A helical minibinder against an archaeal ribosomal protein

The starting design was a helical minibinder of 84 residues that laid its first and third helices against its target, an archaeal ribosomal protein containing an eL8/eL30/eS12/Gadd45 domain. All structures and binding outcomes described here were computed, and none was measured.

Target sequence: MDLKQALEVVNRTGKLLVGYRQTIKLVAEKRPVMVIASRKANPSLLKIVSMMAAASGIPLLLSDLSPAELGLSLRKPFPASFISVLDPGSSDLLEQVRSEKSE

Starting design: SEKELEEIVKDVRKVLKRNKDNPVIRKIYEKSEDLTPEEFLLFMNLVHDLFSSKDREKVVKKYYKKFKGKMKKLPDLVKELFNQ

On the binder's first helix, Glu7 and Asp11 formed salt bridges with target Arg21, while Ile8, Val12, Val15 and Asn19 lay along the target's Tyr20, Ile24, Lys25, Ala28, Leu45 and Ile48. On its third helix, Leu41, Met44, Asn45, Val47 and His48 covered the target helix from Ser44 to Met51. Each mutant was made from the best binder so far, the incumbent, and compared with it.

The first mutant changed aspartate 11 to tyrosine. Besides its salt bridge, the aspartate had made a hydrogen bond to target Tyr20. Predicted affinity was far higher, and the mutant became the incumbent. Tyr11 packed against target Arg21 and Ile24 and hydrogen-bonded to the Arg21 backbone. Burial of the ring probably outweighed the loss of both salt bridges to that arginine.

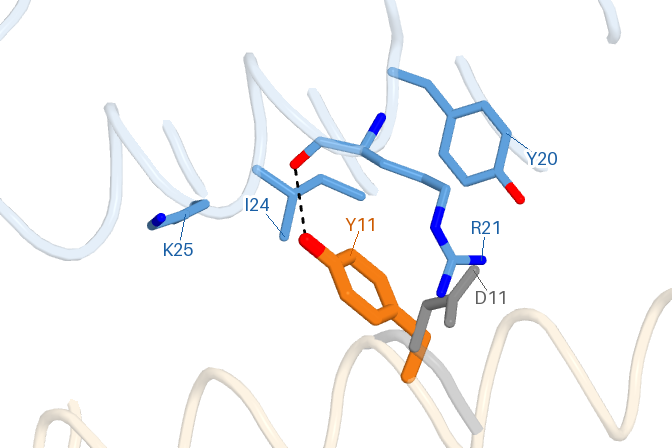
Aspartate 11 to tyrosine, with the old side chain gray, the new one orange, and target Tyr20, Arg21, Ile24 and Lys25 blue. These views use one predicted model apiece and draw its polar contacts as dashes; the text follows the consensus of the predictions, so the two can differ.

Valine 15 to phenylalanine was combined with asparagine 22 to tyrosine. The valine had rested on target Ile24, and the asparagine, in a loop, had grazed target Lys30. The pair was inferior by the score and was dropped. Phe15 reached target Ala28, Met52 and Ala55, while Tyr22 found no lasting partner. The binder shifted, perhaps to accommodate the phenyl ring, and its Tyr11 lost hold of target Arg21.

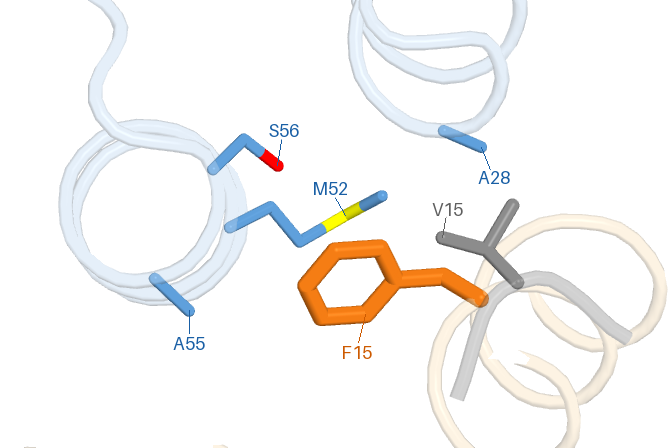
Valine 15 to phenylalanine near target Ala28, Met52, Ala55 and Ser56, with the old binder superposed on the new pose.

Lysine 62 to glutamate reversed a charge on the fourth helix, at a position without steady target contact. The predicted effect was neutral, and the incumbent stayed. The glutamate likewise engaged nothing on the target.

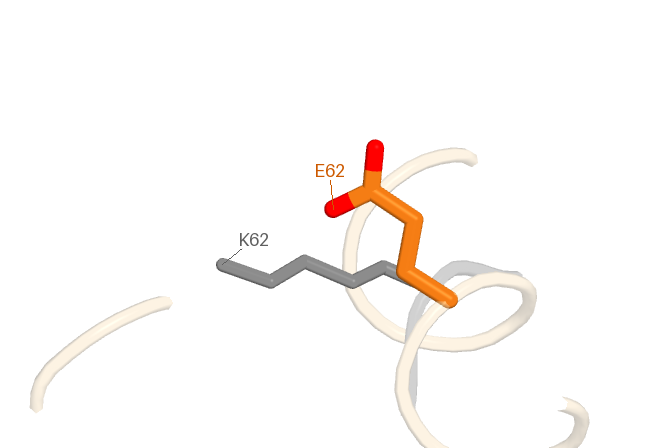
Lysine 62 to glutamate, with the old binder superposed on the new pose and no target residue nearby.

Valine 12 to alanine shortened a first-helix side chain that had touched target Ile48. Predicted affinity was higher, and the change was kept. Ala12 met both Ile48 and Met52 of the target in a shifted pose. Binder Glu7 gained salt bridges to target Arg21 and Lys25, although Tyr11 gave up its contacts with that arginine. The smaller side chain may have let the helix settle more snugly.

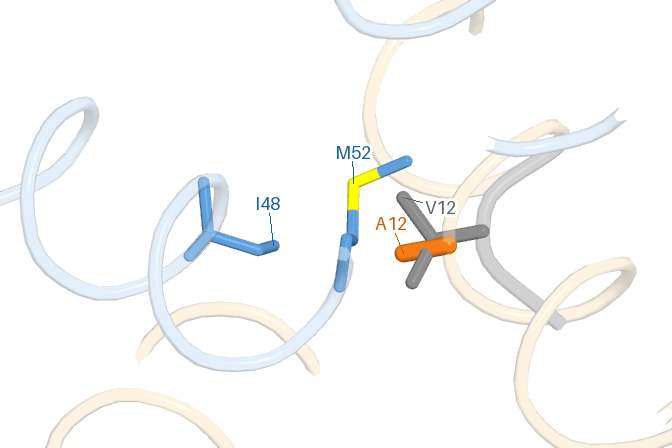
Valine 12 to alanine beside target Ile48 and Met52, with the old binder superposed on the new pose.

Alanine 12 to tyrosine then altered the same position, facing target Ile48 and Met52. The predicted effect was strongly negative, and alanine remained. The mutant could not be placed reliably on the target, which suggested that the site had no room for a ring.

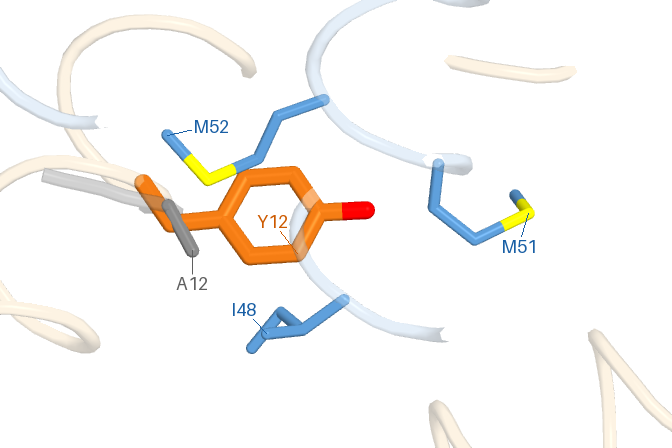
Alanine 12 to tyrosine, overlaid on the earlier pose beside target Ile48, Met51 and Met52.

Valine 15 to tyrosine replaced a residue that now lay against target Ala28 and Met52. This mutant was far inferior by the score and was discarded. No dependable binding geometry emerged. Together with the earlier phenylalanine, it suggested that aromatic side chains were too bulky here.

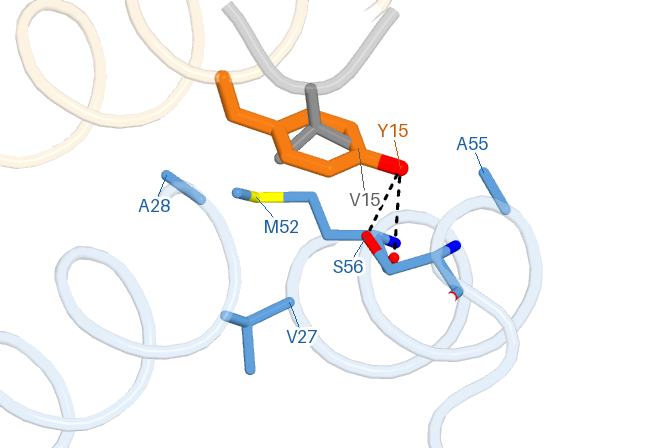
Valine 15 to tyrosine with target Val27, Ala28, Met52, Ala55 and Ser56.

Isoleucine 28 to methionine, on the second helix, came with tyrosine 64 to isoleucine, on the fourth. Neither old residue had touched the target consistently. Predicted affinity was higher, and both changes were carried forward. Met28 reached target Met51 as binder Val47 lost that contact, and binder Lys62 no longer sat near the like charge of target Lys47. Ile64 stayed outside the interface. The flexible methionine's reach offered a plausible explanation, but the changes were not tested separately.

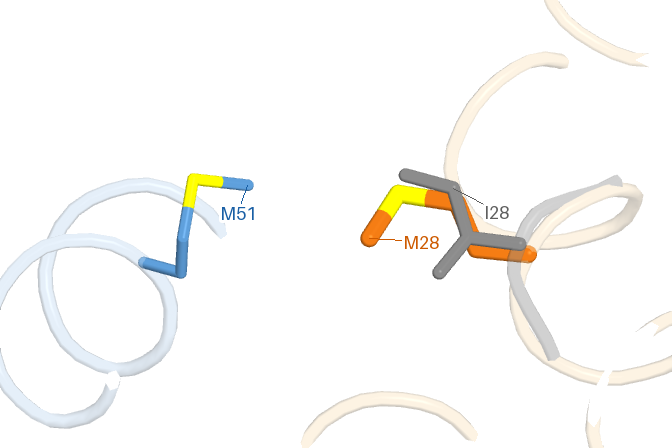
Isoleucine 28 to methionine beside target Met51.

Isoleucine 25 to valine trimmed a second-helix residue that leaned on target Ala55. Predicted affinity was essentially unchanged, so isoleucine stayed. Valine made the same contact, implying that the extra carbon contributed little.

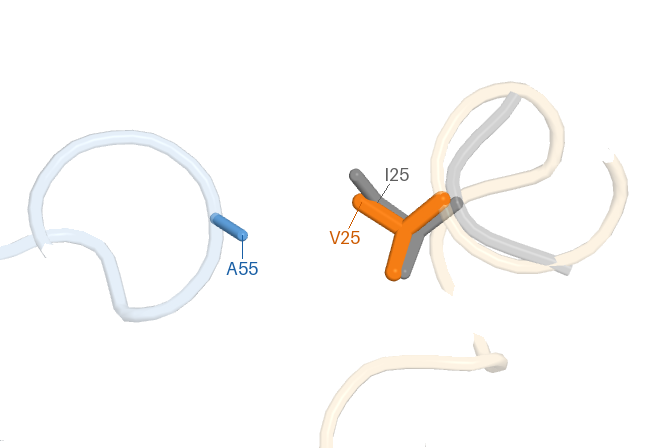
Isoleucine 25 to valine beside target Ala55.

Glutamate 7 to arginine was paired with aspartate 49 to glutamate. Glu7 had formed salt bridges with target Arg21 and Lys25, and Asp49, on the third helix, with target Lys47. Predicted affinity was much lower, and the incumbent held. Glu49 preserved its bridge, whereas Arg7 put a positive charge next to target Arg21. Exchanging attraction for repulsion was the likelier cause, though it was not isolated.

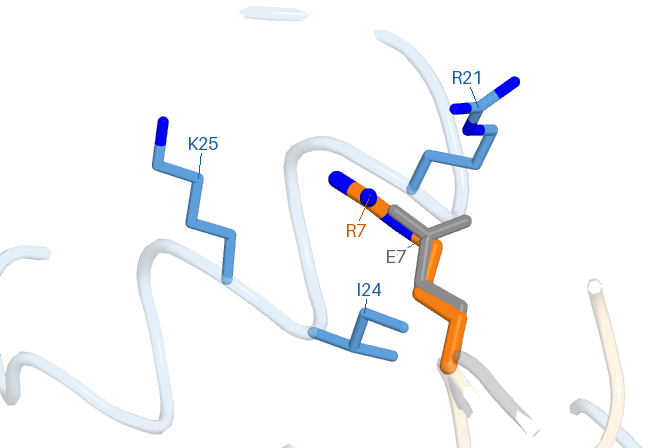
Glutamate 7 to arginine with target Arg21, Ile24 and Lys25.

The next mutant changed tyrosine 11 to aspartate and phenylalanine 51 to tyrosine. Tyr11 had covered target Ile24 and Lys25, and the binder's third-helix Phe51 had touched target Met51. The predicted effect was sharply negative, and neither change was kept. No trustworthy pose was found. The result agreed with the earlier preference for tyrosine at position 11, although a new hydroxyl beside the target methionine might also have been costly.

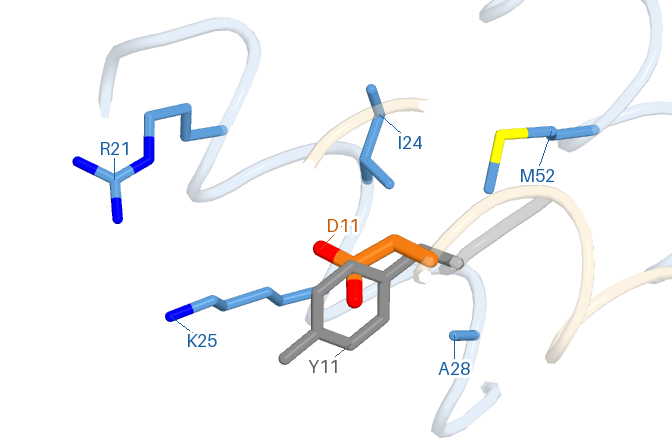
Tyrosine 11 to aspartate with target Arg21, Ile24, Lys25, Ala28 and Met52.

Valine 24 to phenylalanine, asparagine 45 to methionine and lysine 68 to glycine were made together. Asn45 had hydrogen-bonded to target Ser44 and packed against it and Lys47. The other two, on the second helix and in a loop, had no persistent target contact. The mutant was superior by the score and became the incumbent. Met45 spanned target Ser44, Lys47 and Ile48, while Phe24 and Gly68 remained uninvolved. Binder Val15 gained target Ala55 and binder Val47 regained target Met51, although Ile8 and Ala12 left target Ile48. Wider nonpolar coverage by Met45 may have helped, but the gain belonged to the three changes jointly.

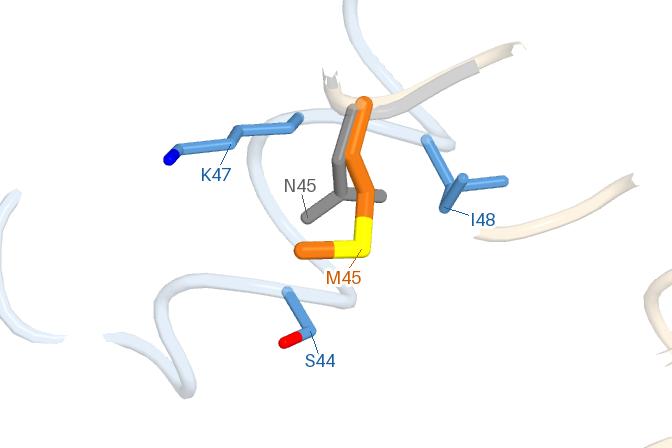
Asparagine 45 to methionine beside target Ser44, Lys47 and Ile48.

Another mutant combined glutamate 4 to lysine, alanine 12 to isoleucine and methionine 44 to phenylalanine. Glu4 had brushed target Tyr20, while Ala12 and Met44 had rested on target Met52 and Ile48, respectively. Predicted affinity was far lower, and the set was rejected. Lys4 only skimmed target Arg21. Ile12 and Phe44 both touched target Ile48 and Met52, and the ring also reached Met51. However, binder Glu7 lost target Lys25, and Val15 lost target Val27 and Ala55. The added bulk may have pried the first helix out of position.

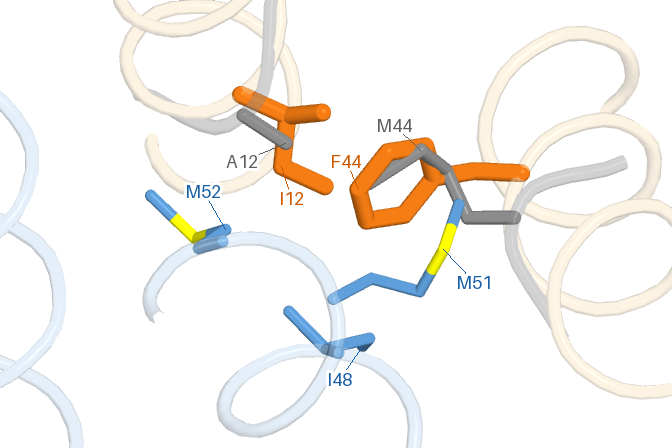
Methionine 44 to phenylalanine and alanine 12 to isoleucine with target Ile48, Met51 and Met52.

Methionine 44 to leucine was tried with aspartate 49 to tryptophan and tyrosine 63 to glutamate. Met44 had lain on target Ile48, and Asp49 had paired with target Lys47, which the fourth-helix Tyr63 scarcely reached. By the score this mutant was greatly inferior, and it was set aside. Leu44 merely grazed target Met51, Trp49 lay against the lysine without a salt bridge, and Glu63 had no steady partner. Binder Met45 also lost target Ile48, and Phe51 lost target Met51. Poorer packing and the missing charge pair could both have contributed.

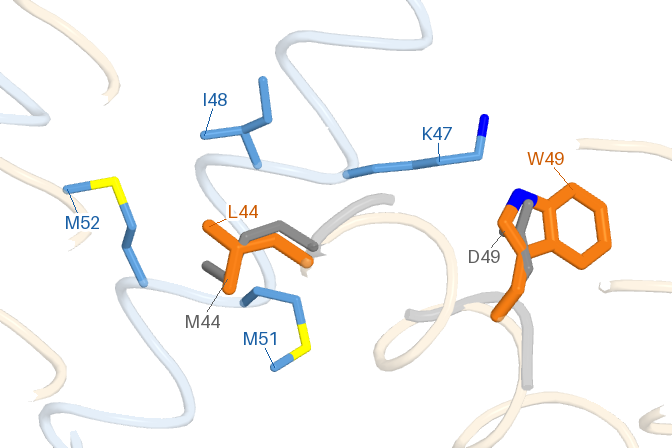
Methionine 44 to leucine and aspartate 49 to tryptophan with target Lys47, Ile48, Met51 and Met52.

Asparagine 19 to tryptophan replaced a first-helix residue that hydrogen-bonded to target Lys30 and touched Ala55. The predicted effect was negative, so asparagine was retained. Trp19 packed against target Lys30, Ala55 and Ser56 and hydrogen-bonded to the serine, but binder Val15 lost target Val27 and Ala55. The large ring apparently made its contacts at its neighbor's expense.

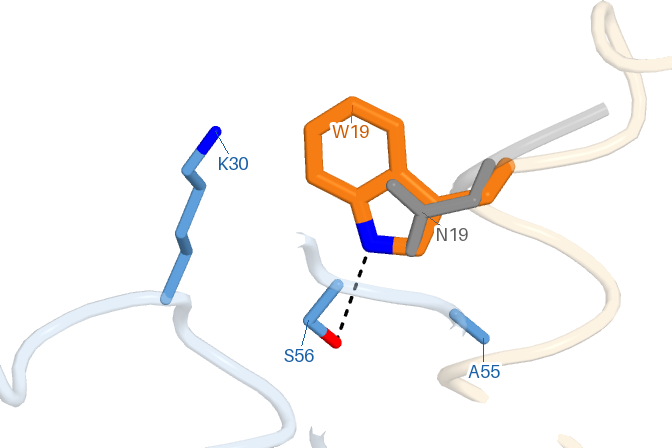
Asparagine 19 to tryptophan beside target Lys30, Ala55 and Ser56.

Leucine 50 to phenylalanine and leucine 74 to proline altered the third and fifth helices at positions lacking regular target contact. Predicted affinity was much lower, and both leucines stayed. The complex could not be modelled with confidence, so contacts offered no explanation. Proline may have broken its helix, or phenylalanine may have strained the binder's core.

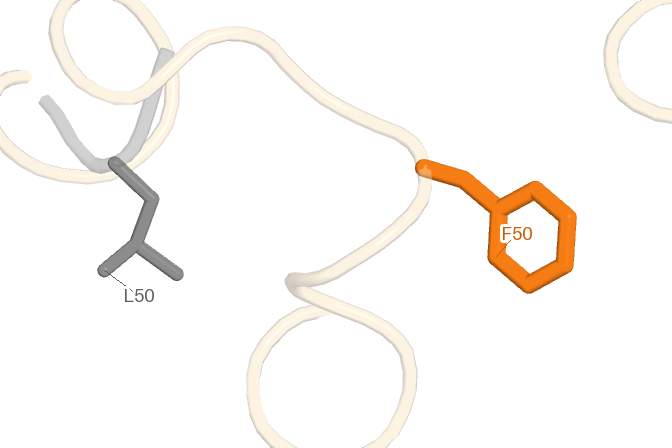
Leucine 50 to phenylalanine, overlaid on the earlier pose with no target residue nearby.

Glutamate 2 to glutamine removed a charge at the start of the first helix, where there had been no stable target contact. The mutant was about equal by the score and was not adopted. Gln2 also found no partner, and binder Val15 lost target Ala55 without evident cost.

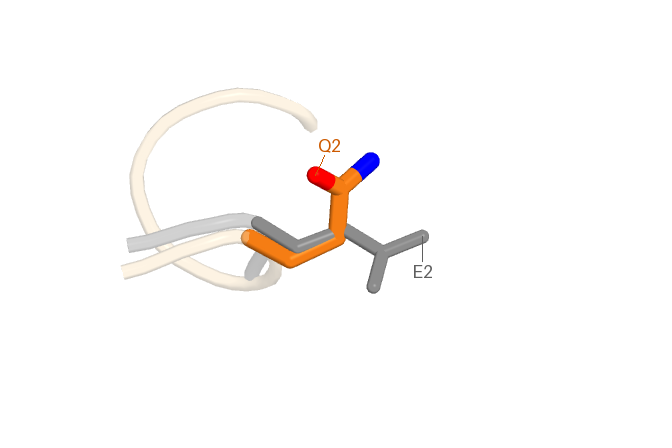
Glutamate 2 to glutamine, with no target residue close enough to be drawn.

The best design overall therefore carried Tyr11, Ala12, Phe24, Met28, Met45, Ile64 and Gly68. Its predicted affinity was far higher than that of the starting design, and its interface was modelled with confidence.

Final design: SEKELEEIVKYARKVLKRNKDNPFIRKMYEKSEDLTPEEFLLFMMLVHDLFSSKDREKVVKKYIKKFGGKMKKLPDLVKELFNQ

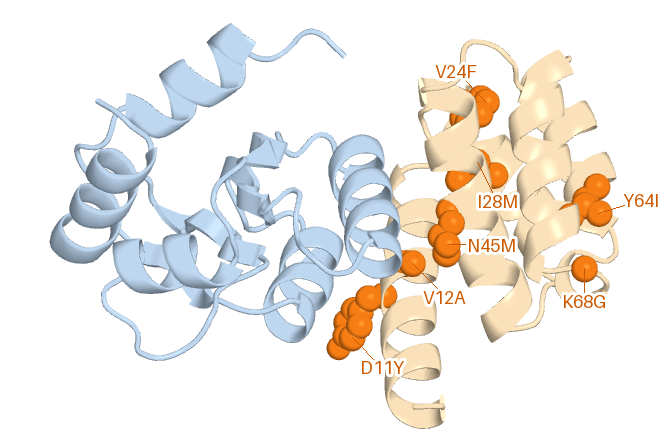
The final complex, with the target pale blue, the binder pale orange and side chains that differ from the start as orange spheres.

Against this target, the predictions favored a closely fitted nonpolar center bordered by complementary charges. On the binder's first helix, that meant tyrosine at 11 over target Ile24, Lys25 and Ala28, a small alanine at 12 against target Met52, a compact valine at 15, and asparagine at 19 beside target Lys30. Flexible methionines at binder positions 28, 44 and 45 appeared to suit the patch around target Ile48 and Met51. Acidic residues were favored at 7, facing target Arg21 and Lys25, and at 49, facing target Lys47, although the evidence for both the methionines and the acids came from combined changes. The predictions disfavored bulky side chains at 12, 15 and 19 and, less certainly, a positive charge at 7, replacement of Met44 and proline within a helix.